# Reshaping a minibinder against a Klebsiella PadR regulator

The surface our binder covered was a patch of two helices, their adjoining loops and a nearby strand, on a PadR family transcriptional regulator from Klebsiella pneumoniae. The binder was a helical miniprotein of 73 residues. Every structure and binding effect here came from computation, and none from measurement.

The target sequence: WLALRLIILDILSRSASHGYELIKEIETLTQGNYSPSPGVIYPTLDLLQDQGLISVEDDNGRKKILISEEGKQLHAENQEHLAHIQERLQARM

The starting binder: MSDAEADRAIEEVFRDVLALMRARPGLRRDPRAVRRYFLSLLRRMLGDMSGDPELVERIAERGWRSRRRELLR

This is the structural model for those sequences.
Amino acid sequence: WLALRLIILDILSRSASHGYELIKEIETLTQGNYSPSPGVIYPTLDLLQDQGLISVEDDNGRKKILISEEGKQLHAENQEHLAHIQERLQARM
Amino acid sequence: MSDAEADRAIEEVFRDVLALMRARPGLRRDPRAVRRYFLSLLRRMLGDMSGDPELVERIAERGWRSRRRELLR
């Protein structure tokens, strides 16, 4: 659960994204070892938005997701934890 | 949004809702709640791929029509 939040912030720290694209980007980042379902990813995005860690903008009817300054701070504070998470997910069989 | 992308979104939401139905079999007695949840997820995924609300609605309703019997079985 915490791992998914940090992975999302890591992706968004590099570029804004849309929810469907996040699913694909997480799958790529974890080398196919983890792909969150729609019922997991969308409530997670709602939680991050409620916590002020991401924001959502309209992009011609599509929702564009951006990391907030607070989200950038949390991402920066958790780099070692994120590295351990990514190593474990990429090493899983 | 291509037909392949739409079909993939329908399949992803279907699998997610089917897993929920297997974990909570009593949900089949509330088909309106199942439909609402299915469509809420599907509309979100389709809306990530298309800014055309009429297309999103058309594909979402198609997805429900194609999957509802199996979900509520």

The binder's first and third helices lay across the target's Tyr20, Pro38 and Tyr42. Each mutant was compared with the parent sequence, meaning the best design up to that point. All changes were made in the binder.

## R44M and G51T

The R44M, G51T mutant was predicted to be a much weaker binder than the parent sequence, and no reliable pose emerged. The binder's Arg44, in helix 3, had rested on the target's Tyr42 and formed a salt bridge with Asp46, although it also lay near the like-charged Lys63. Methionine could not supply that bridge. Loop residue Gly51 had only grazed the target, but threonine there may have restricted the backbone.

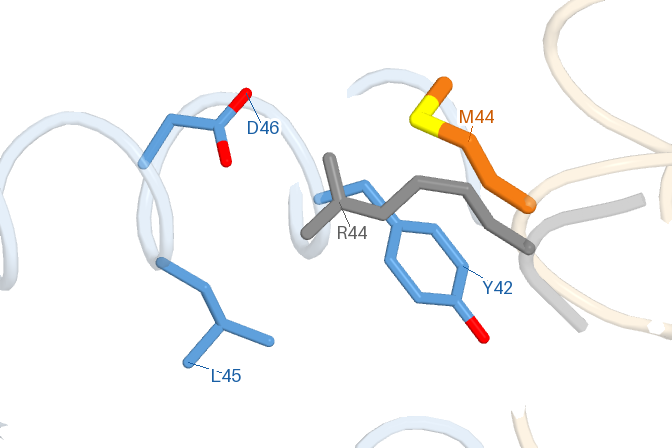
R44M beside the target's Tyr42 and Asp46, with the old side chain gray, the new one orange and target residues blue. These views use one predicted model apiece and draw its polar contacts as dashes; the text goes by what most predictions agree on, which may be fewer bonds.

## D48W and M49V

With D48W and M49V, predicted binding went down. The binder's Asp48, in helix 3, had hydrogen-bonded to the target's Tyr42 and the backbone of Gly19 and Tyr20, while its own backbone bonded to Arg62. Met49 had leaned on the target's Tyr20. The mutant's placement was uncertain, but tryptophan could hardly imitate a small carboxylate, and valine had less reach than methionine.

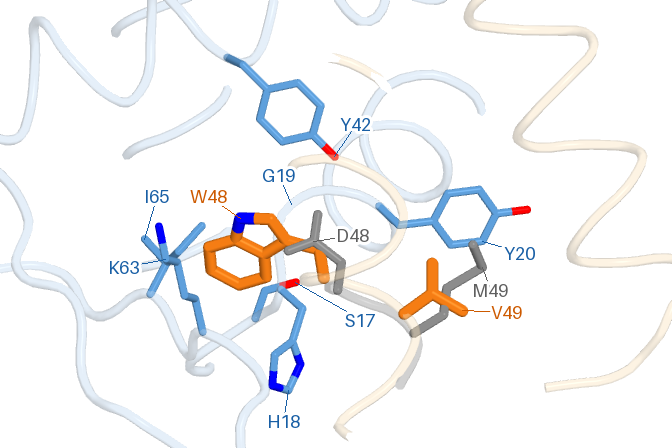
D48W and M49V, overlaid on the earlier pose, near the target's Gly19, Tyr20 and Tyr42.

## D16T, Y37T and D48N

Judged against the parent sequence, the modelled hold of the D16T, Y37T, D48N mutant was far looser, with no dependable docking. The binder's Asp16, in helix 1, had touched the target's Pro38 and bonded to the Gly39 backbone, which Tyr37 of helix 3 merely brushed. Asparagine at 48 kept aspartate's size but lost its charge, which may have mattered opposite backbone amides at the start of a target helix.

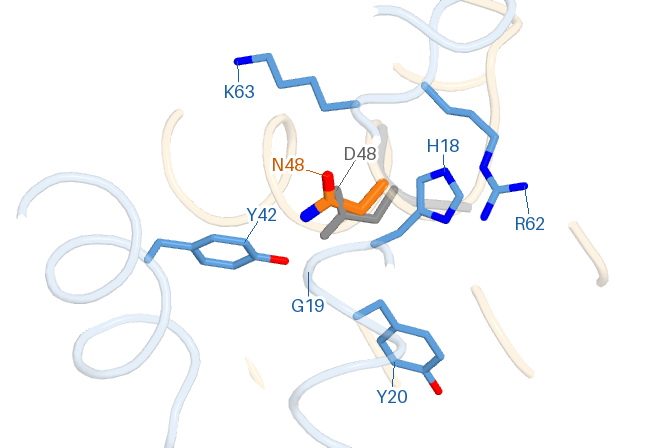
D48N, overlaid on the earlier pose, near the target's Gly19, Tyr20 and Tyr42.

## L41N and M49Q

The computed verdict on L41N with M49Q was a much worse binder. In helix 3, Leu41 had covered the target's Pro38 and Gly39, and Met49 its Tyr20. Both became polar amides, presumably poor partners for those rings, and the complex could no longer be modelled with confidence.

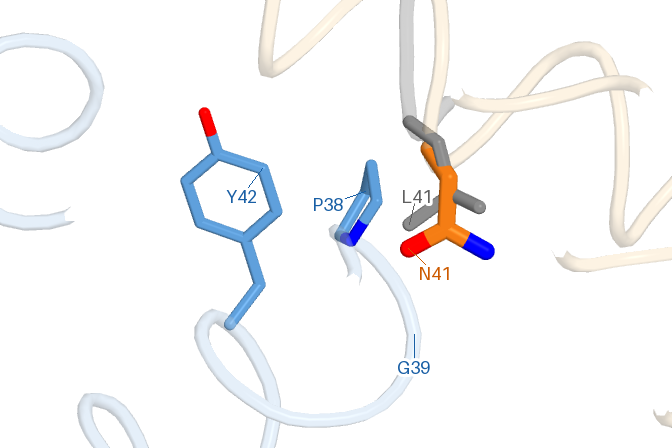
L41N beside the target's Pro38, Gly39 and Tyr42.

## D16Y, G47S and D48E

The mutant carrying D16Y, G47S and D48E came out far weaker in the prediction, without a trustworthy pose. Glutamate kept the charge at 48, but its extra carbon may have overshot the target's Gly19 and Tyr20 backbone. Tyrosine also displaced the aspartate that had bonded to the target's Gly39, and serine added bulk where Gly47 had skimmed Gly61 through Lys63.

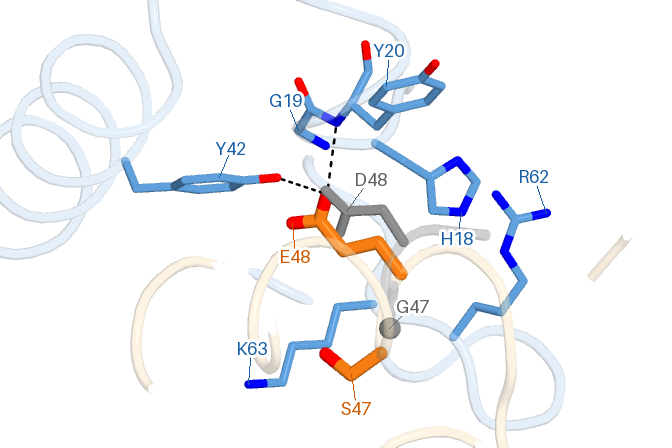
D48E and G47S near the target's Gly19, Tyr20, Arg62 and Lys63.

## D16Q and L41V

Basically, D16Q and L41V pushed predicted binding sharply downward, leaving the arrangement unresolved. Both original residues had met the target's Pro38 and Gly39. Glutamine was longer than aspartate and neutral, while valine was shorter than leucine, so either could have spoiled the fit.

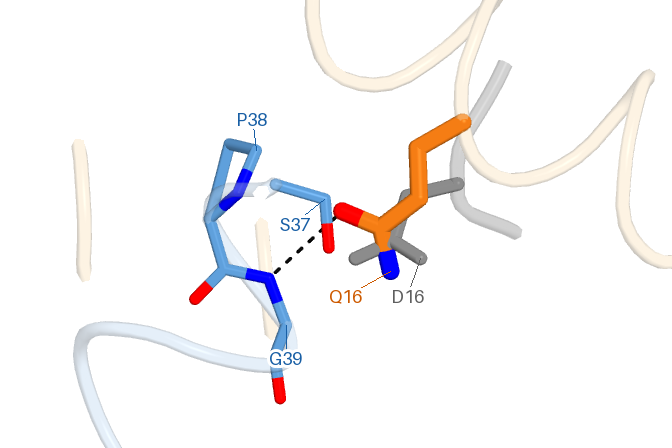
D16Q beside the target's Ser37, Pro38 and Gly39.

## V13N and G51Q

The V13N, G51Q mutant was expected to bind more weakly than the parent sequence. Val13, in helix 1, had sat against the target's Pro38, and Gly51 lightly against Asn60 through Arg62. Lost nonpolar contact or lost loop flexibility might have been responsible, but no convincing pose was available to distinguish them.

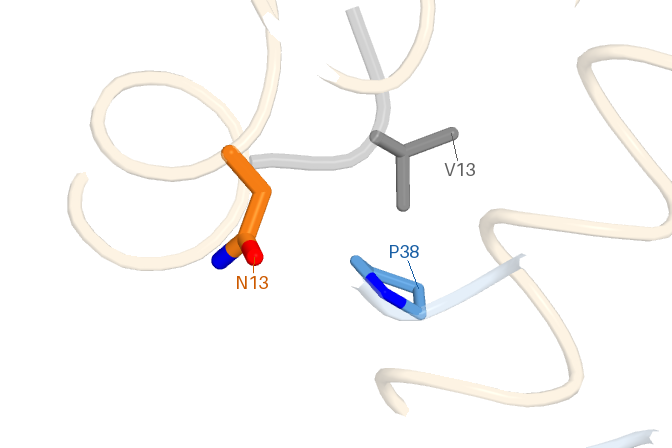
V13N, overlaid on the earlier pose, beside the target's Pro38.

## R8Y and V13A

With R8Y and V13A, computed binding fell steeply. Helix 1 gave up the arginine that had hydrogen-bonded to the target's Tyr20 and trimmed the valine touching Pro38. The mutant found no clear position on the target, and neither change could be blamed individually.

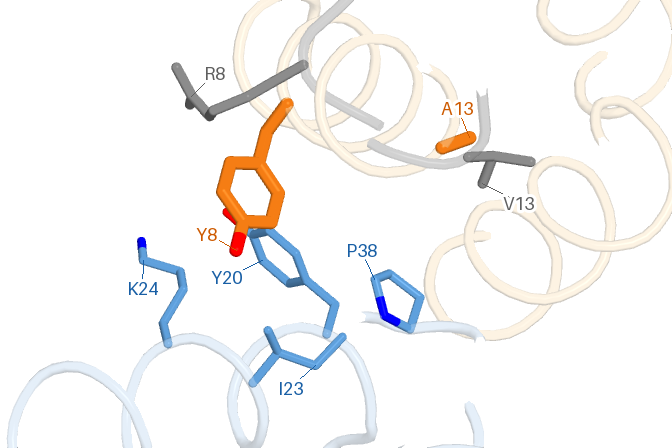
R8Y and V13A near the target's Tyr20 and Pro38.

## L20E and M49L

Against the parent sequence, the predicted grip of the L20E, M49L mutant was firmer. Leu49 lay on the target's Tyr20 just as methionine had, perhaps providing a similar nonpolar surface with less flexibility. The binder's position 20, in helix 1, made no lasting target contact before or after. The contacts did not reveal which change helped, and both entered the parent sequence.

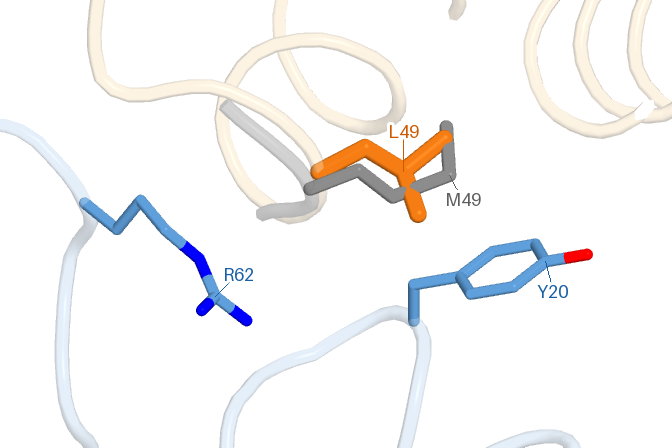
M49L beside the target's Tyr20 and Arg62.

## E12H, V13S and R32D

For E12H, V13S and R32D, the calculation indicated a much better binder. Glu12 had by now only glanced off the target's Pro38, whereas His12 packed against both Pro38 and Tyr20 and hydrogen-bonded to the tyrosine. A polar ring plausibly suited both jobs. Ser13 gave up valine's contact with Pro38, and position 32, in helix 3, stayed off the interface.

Elsewhere, the binder's Ala9 settled onto the target's Tyr20, and Asp16 gained a hydrogen bond to Ser37. Histidine was a tempting explanation, but it was never tested alone. All three changes were carried forward.

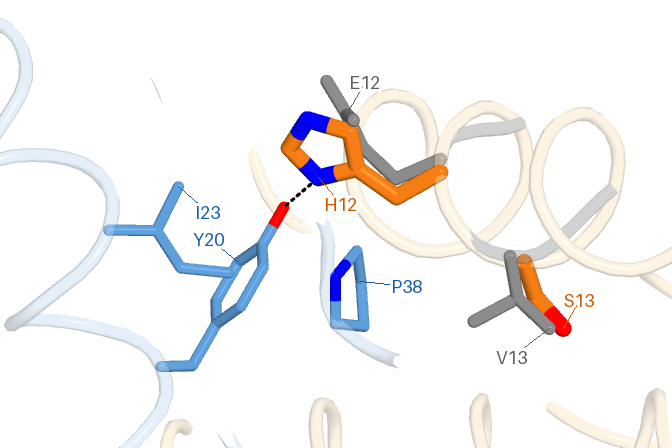
E12H and V13S near the target's Tyr20, Ile23 and Pro38.

## G47Y and D48M

The G47Y, D48M mutant was modelled as a far weaker binder than this new parent sequence, and its pose was unreliable. Asp48 had been nestling against the target's His18, Gly19 and Tyr20, and methionine could not reproduce its side-chain hydrogen bonds. Replacing Gly47 with tyrosine may also have crowded the target's Gly61 and Arg62.

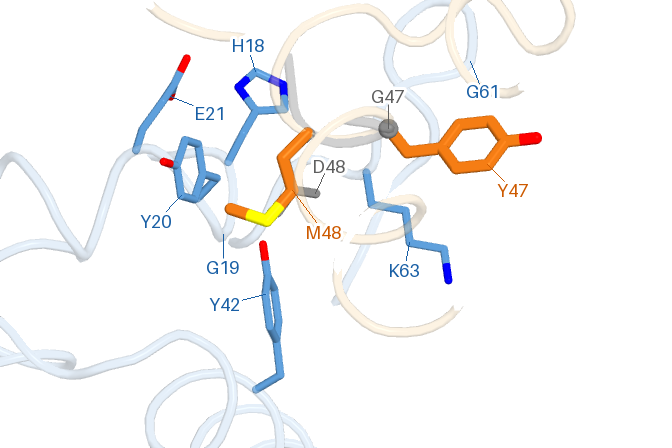
D48M and G47Y, overlaid on the earlier pose, near the target's Gly19, Tyr20, Tyr42 and Gly61.

## L41H and L49G

With L41H and L49G, predicted binding dropped a long way, and no well-defined complex formed. The leucines had covered the target's Pro38 and Tyr20, respectively. Histidine brought polarity to the first site, while glycine removed the side chain from the second and may have loosened the helix.

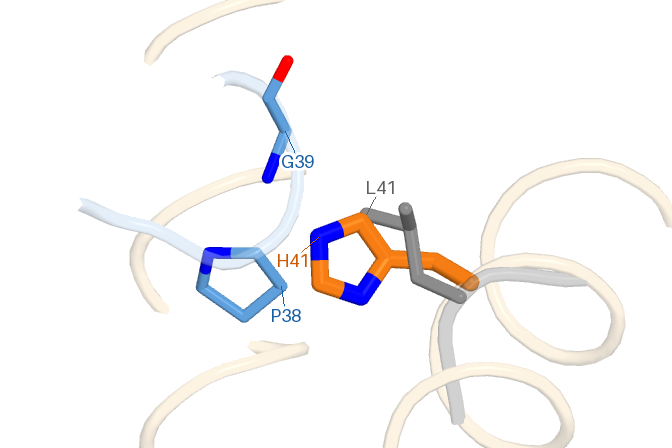
L41H, overlaid on the earlier pose, beside the target's Pro38 and Gly39.

## H12W and D48S

Relative to the parent sequence, the computed hold of the H12W, D48S mutant was much looser, with its position in doubt. Tryptophan may have been too large for histidine's place between the target's Tyr20 and Pro38. Serine was probably too short to bond to both the Gly19 region and Tyr42 as Asp48 had.

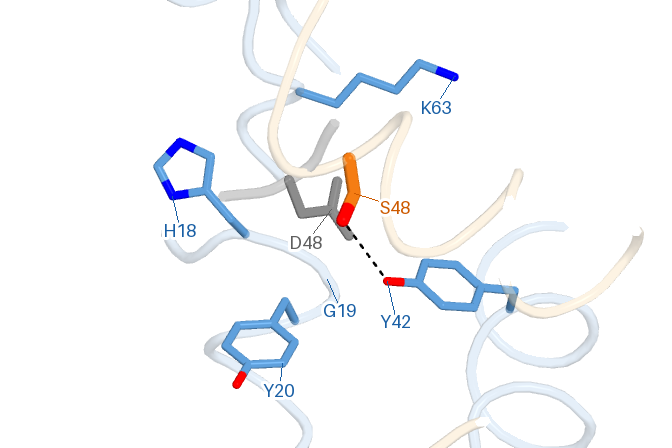
D48S near the target's Gly19, Tyr20 and Tyr42.

## L41A and L49F

The forecast for L41A with L49F was a far worse binder, lacking a credible pose. Both positions stayed nonpolar, which suggested that shape mattered too. Alanine may have fallen short of the target's Pro38, and phenylalanine may have fitted awkwardly against its Tyr20.

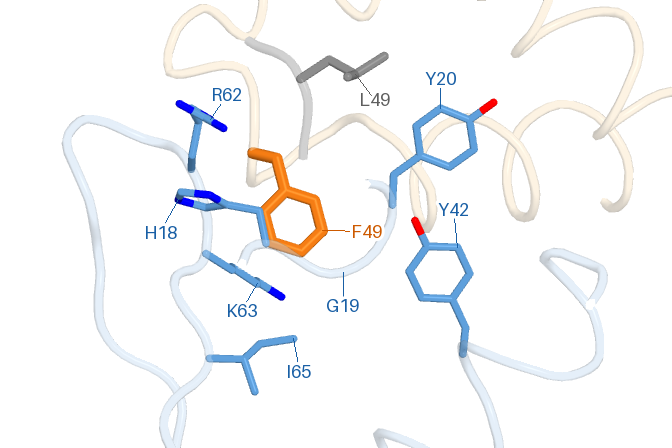
L49F, overlaid on the earlier pose, near the target's Tyr20, Tyr42 and Arg62.

## L41K and S50K

The mutant with L41K and S50K was predicted to be much weaker, and could not be placed with assurance. One lysine replaced the leucine on the target's Pro38. The other replaced a loop serine that had just reached the target's Arg62, possibly introducing repulsion between like charges.

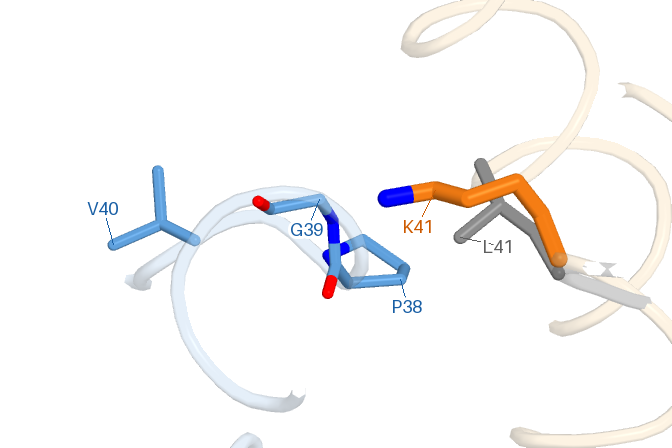
L41K, overlaid on the earlier pose, beside the target's Pro38, Gly39 and Val40.

## F14H and V34I

Together, F14H and V34I pushed predicted binding upward. Neither position, in helices 1 and 3 respectively, touched the target consistently before or after, so the contacts did not explain the gain. An adjustment within the binder's own fold was one possibility. Both changes joined the parent sequence.

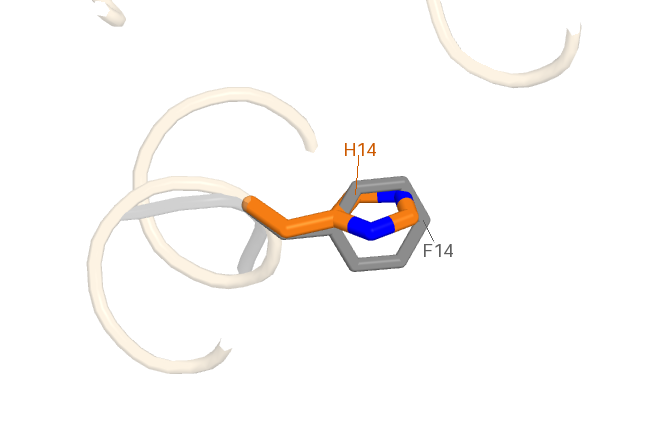
F14H, with no target residue close enough to be drawn.

## S2T and S40T

The S2T, S40T mutant was predicted to bind about as well as the parent sequence. Each change added a methyl group, one near the amino terminus and one in helix 3, at sites without persistent target contact. Neither was kept.

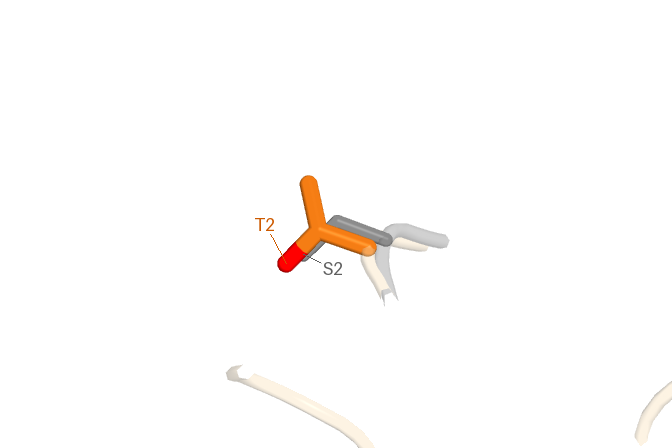
S2T, with no target residue near enough to appear.

## G26D and D30N

With G26D and D30N, computed binding was essentially flat. These positions, in helix 2 and the following loop, stayed clear of the target, which may be why moving a negative charge between them mattered little. The parent sequence was retained.

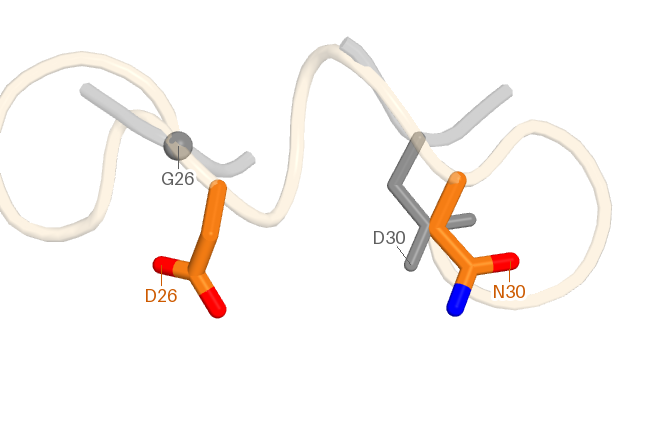
G26D and D30N, with no target residue within drawing range.

## A9F and D16S

Judged against the parent sequence, the predicted hold of the A9F, D16S mutant was far looser, and no secure pose was found. Ala9 had fitted against the target's Tyr20 and bonded to it through the backbone, a close approach that phenylalanine may have blocked. Serine probably could not span the target's Ser37 and Gly39 as Asp16 had.

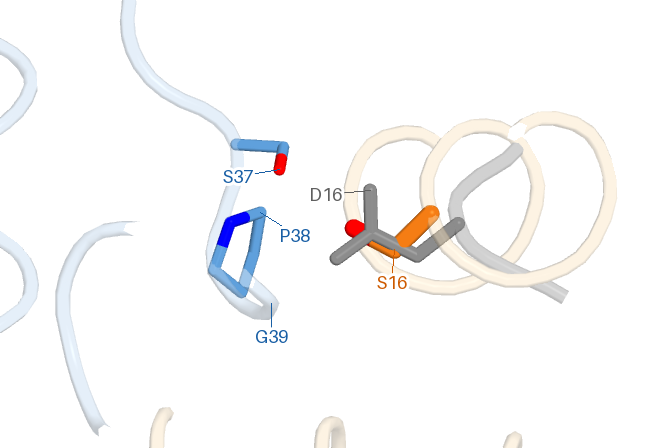
D16S beside the target's Ser37, Pro38 and Gly39.

## The resulting design

The best design overall carried E12H, V13S, F14H, L20E, R32D, V34I and M49L. It was predicted to bind far better than the starting binder, with a confidently modelled interface.

Its sequence: MSDAEADRAIEHSHRDVLAEMRARPGLRRDPDAIRRYFLSLLRRMLGDLSGDPELVERIAERGWRSRRRELLR

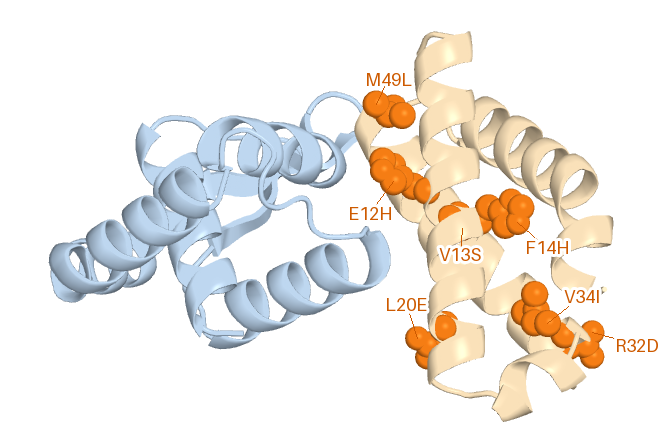
The final complex, with the target pale blue, the binder pale orange and side chains that differ from the start as orange spheres.

## What this target wanted

The predictions favored close, well-sized packing around the target's Tyr20 and Pro38. In helix 1, that meant a small Ala9 against Tyr20 and a hydrogen-bonding His12 touching both rings. Helix 3 supplied medium-sized nonpolar side chains: Leu41 on Pro38, Leu49 on Tyr20, and Met45, which was never varied, across both and Tyr42.

They also favored three charged binder residues. Asp48 bonded to the target's Gly19 and Tyr20 backbone and to Tyr42, Asp16 to Ser37 and the Gly39 backbone, and Arg44 paired with Asp46. Every mutant that replaced one of these, or Leu41, fared worse in the models, even with a conservative substitution. Since changes always came in groups, the case for each residue remained an inference.

The predictions argued against altering the length or charge of those aspartates, putting polar or differently sized residues in place of the two leucines, and adding bulk at binder positions 9, 12, 47 or 51. They left more freedom at position 13 and away from the interface, where some changes accompanied gains that the contacts could not explain.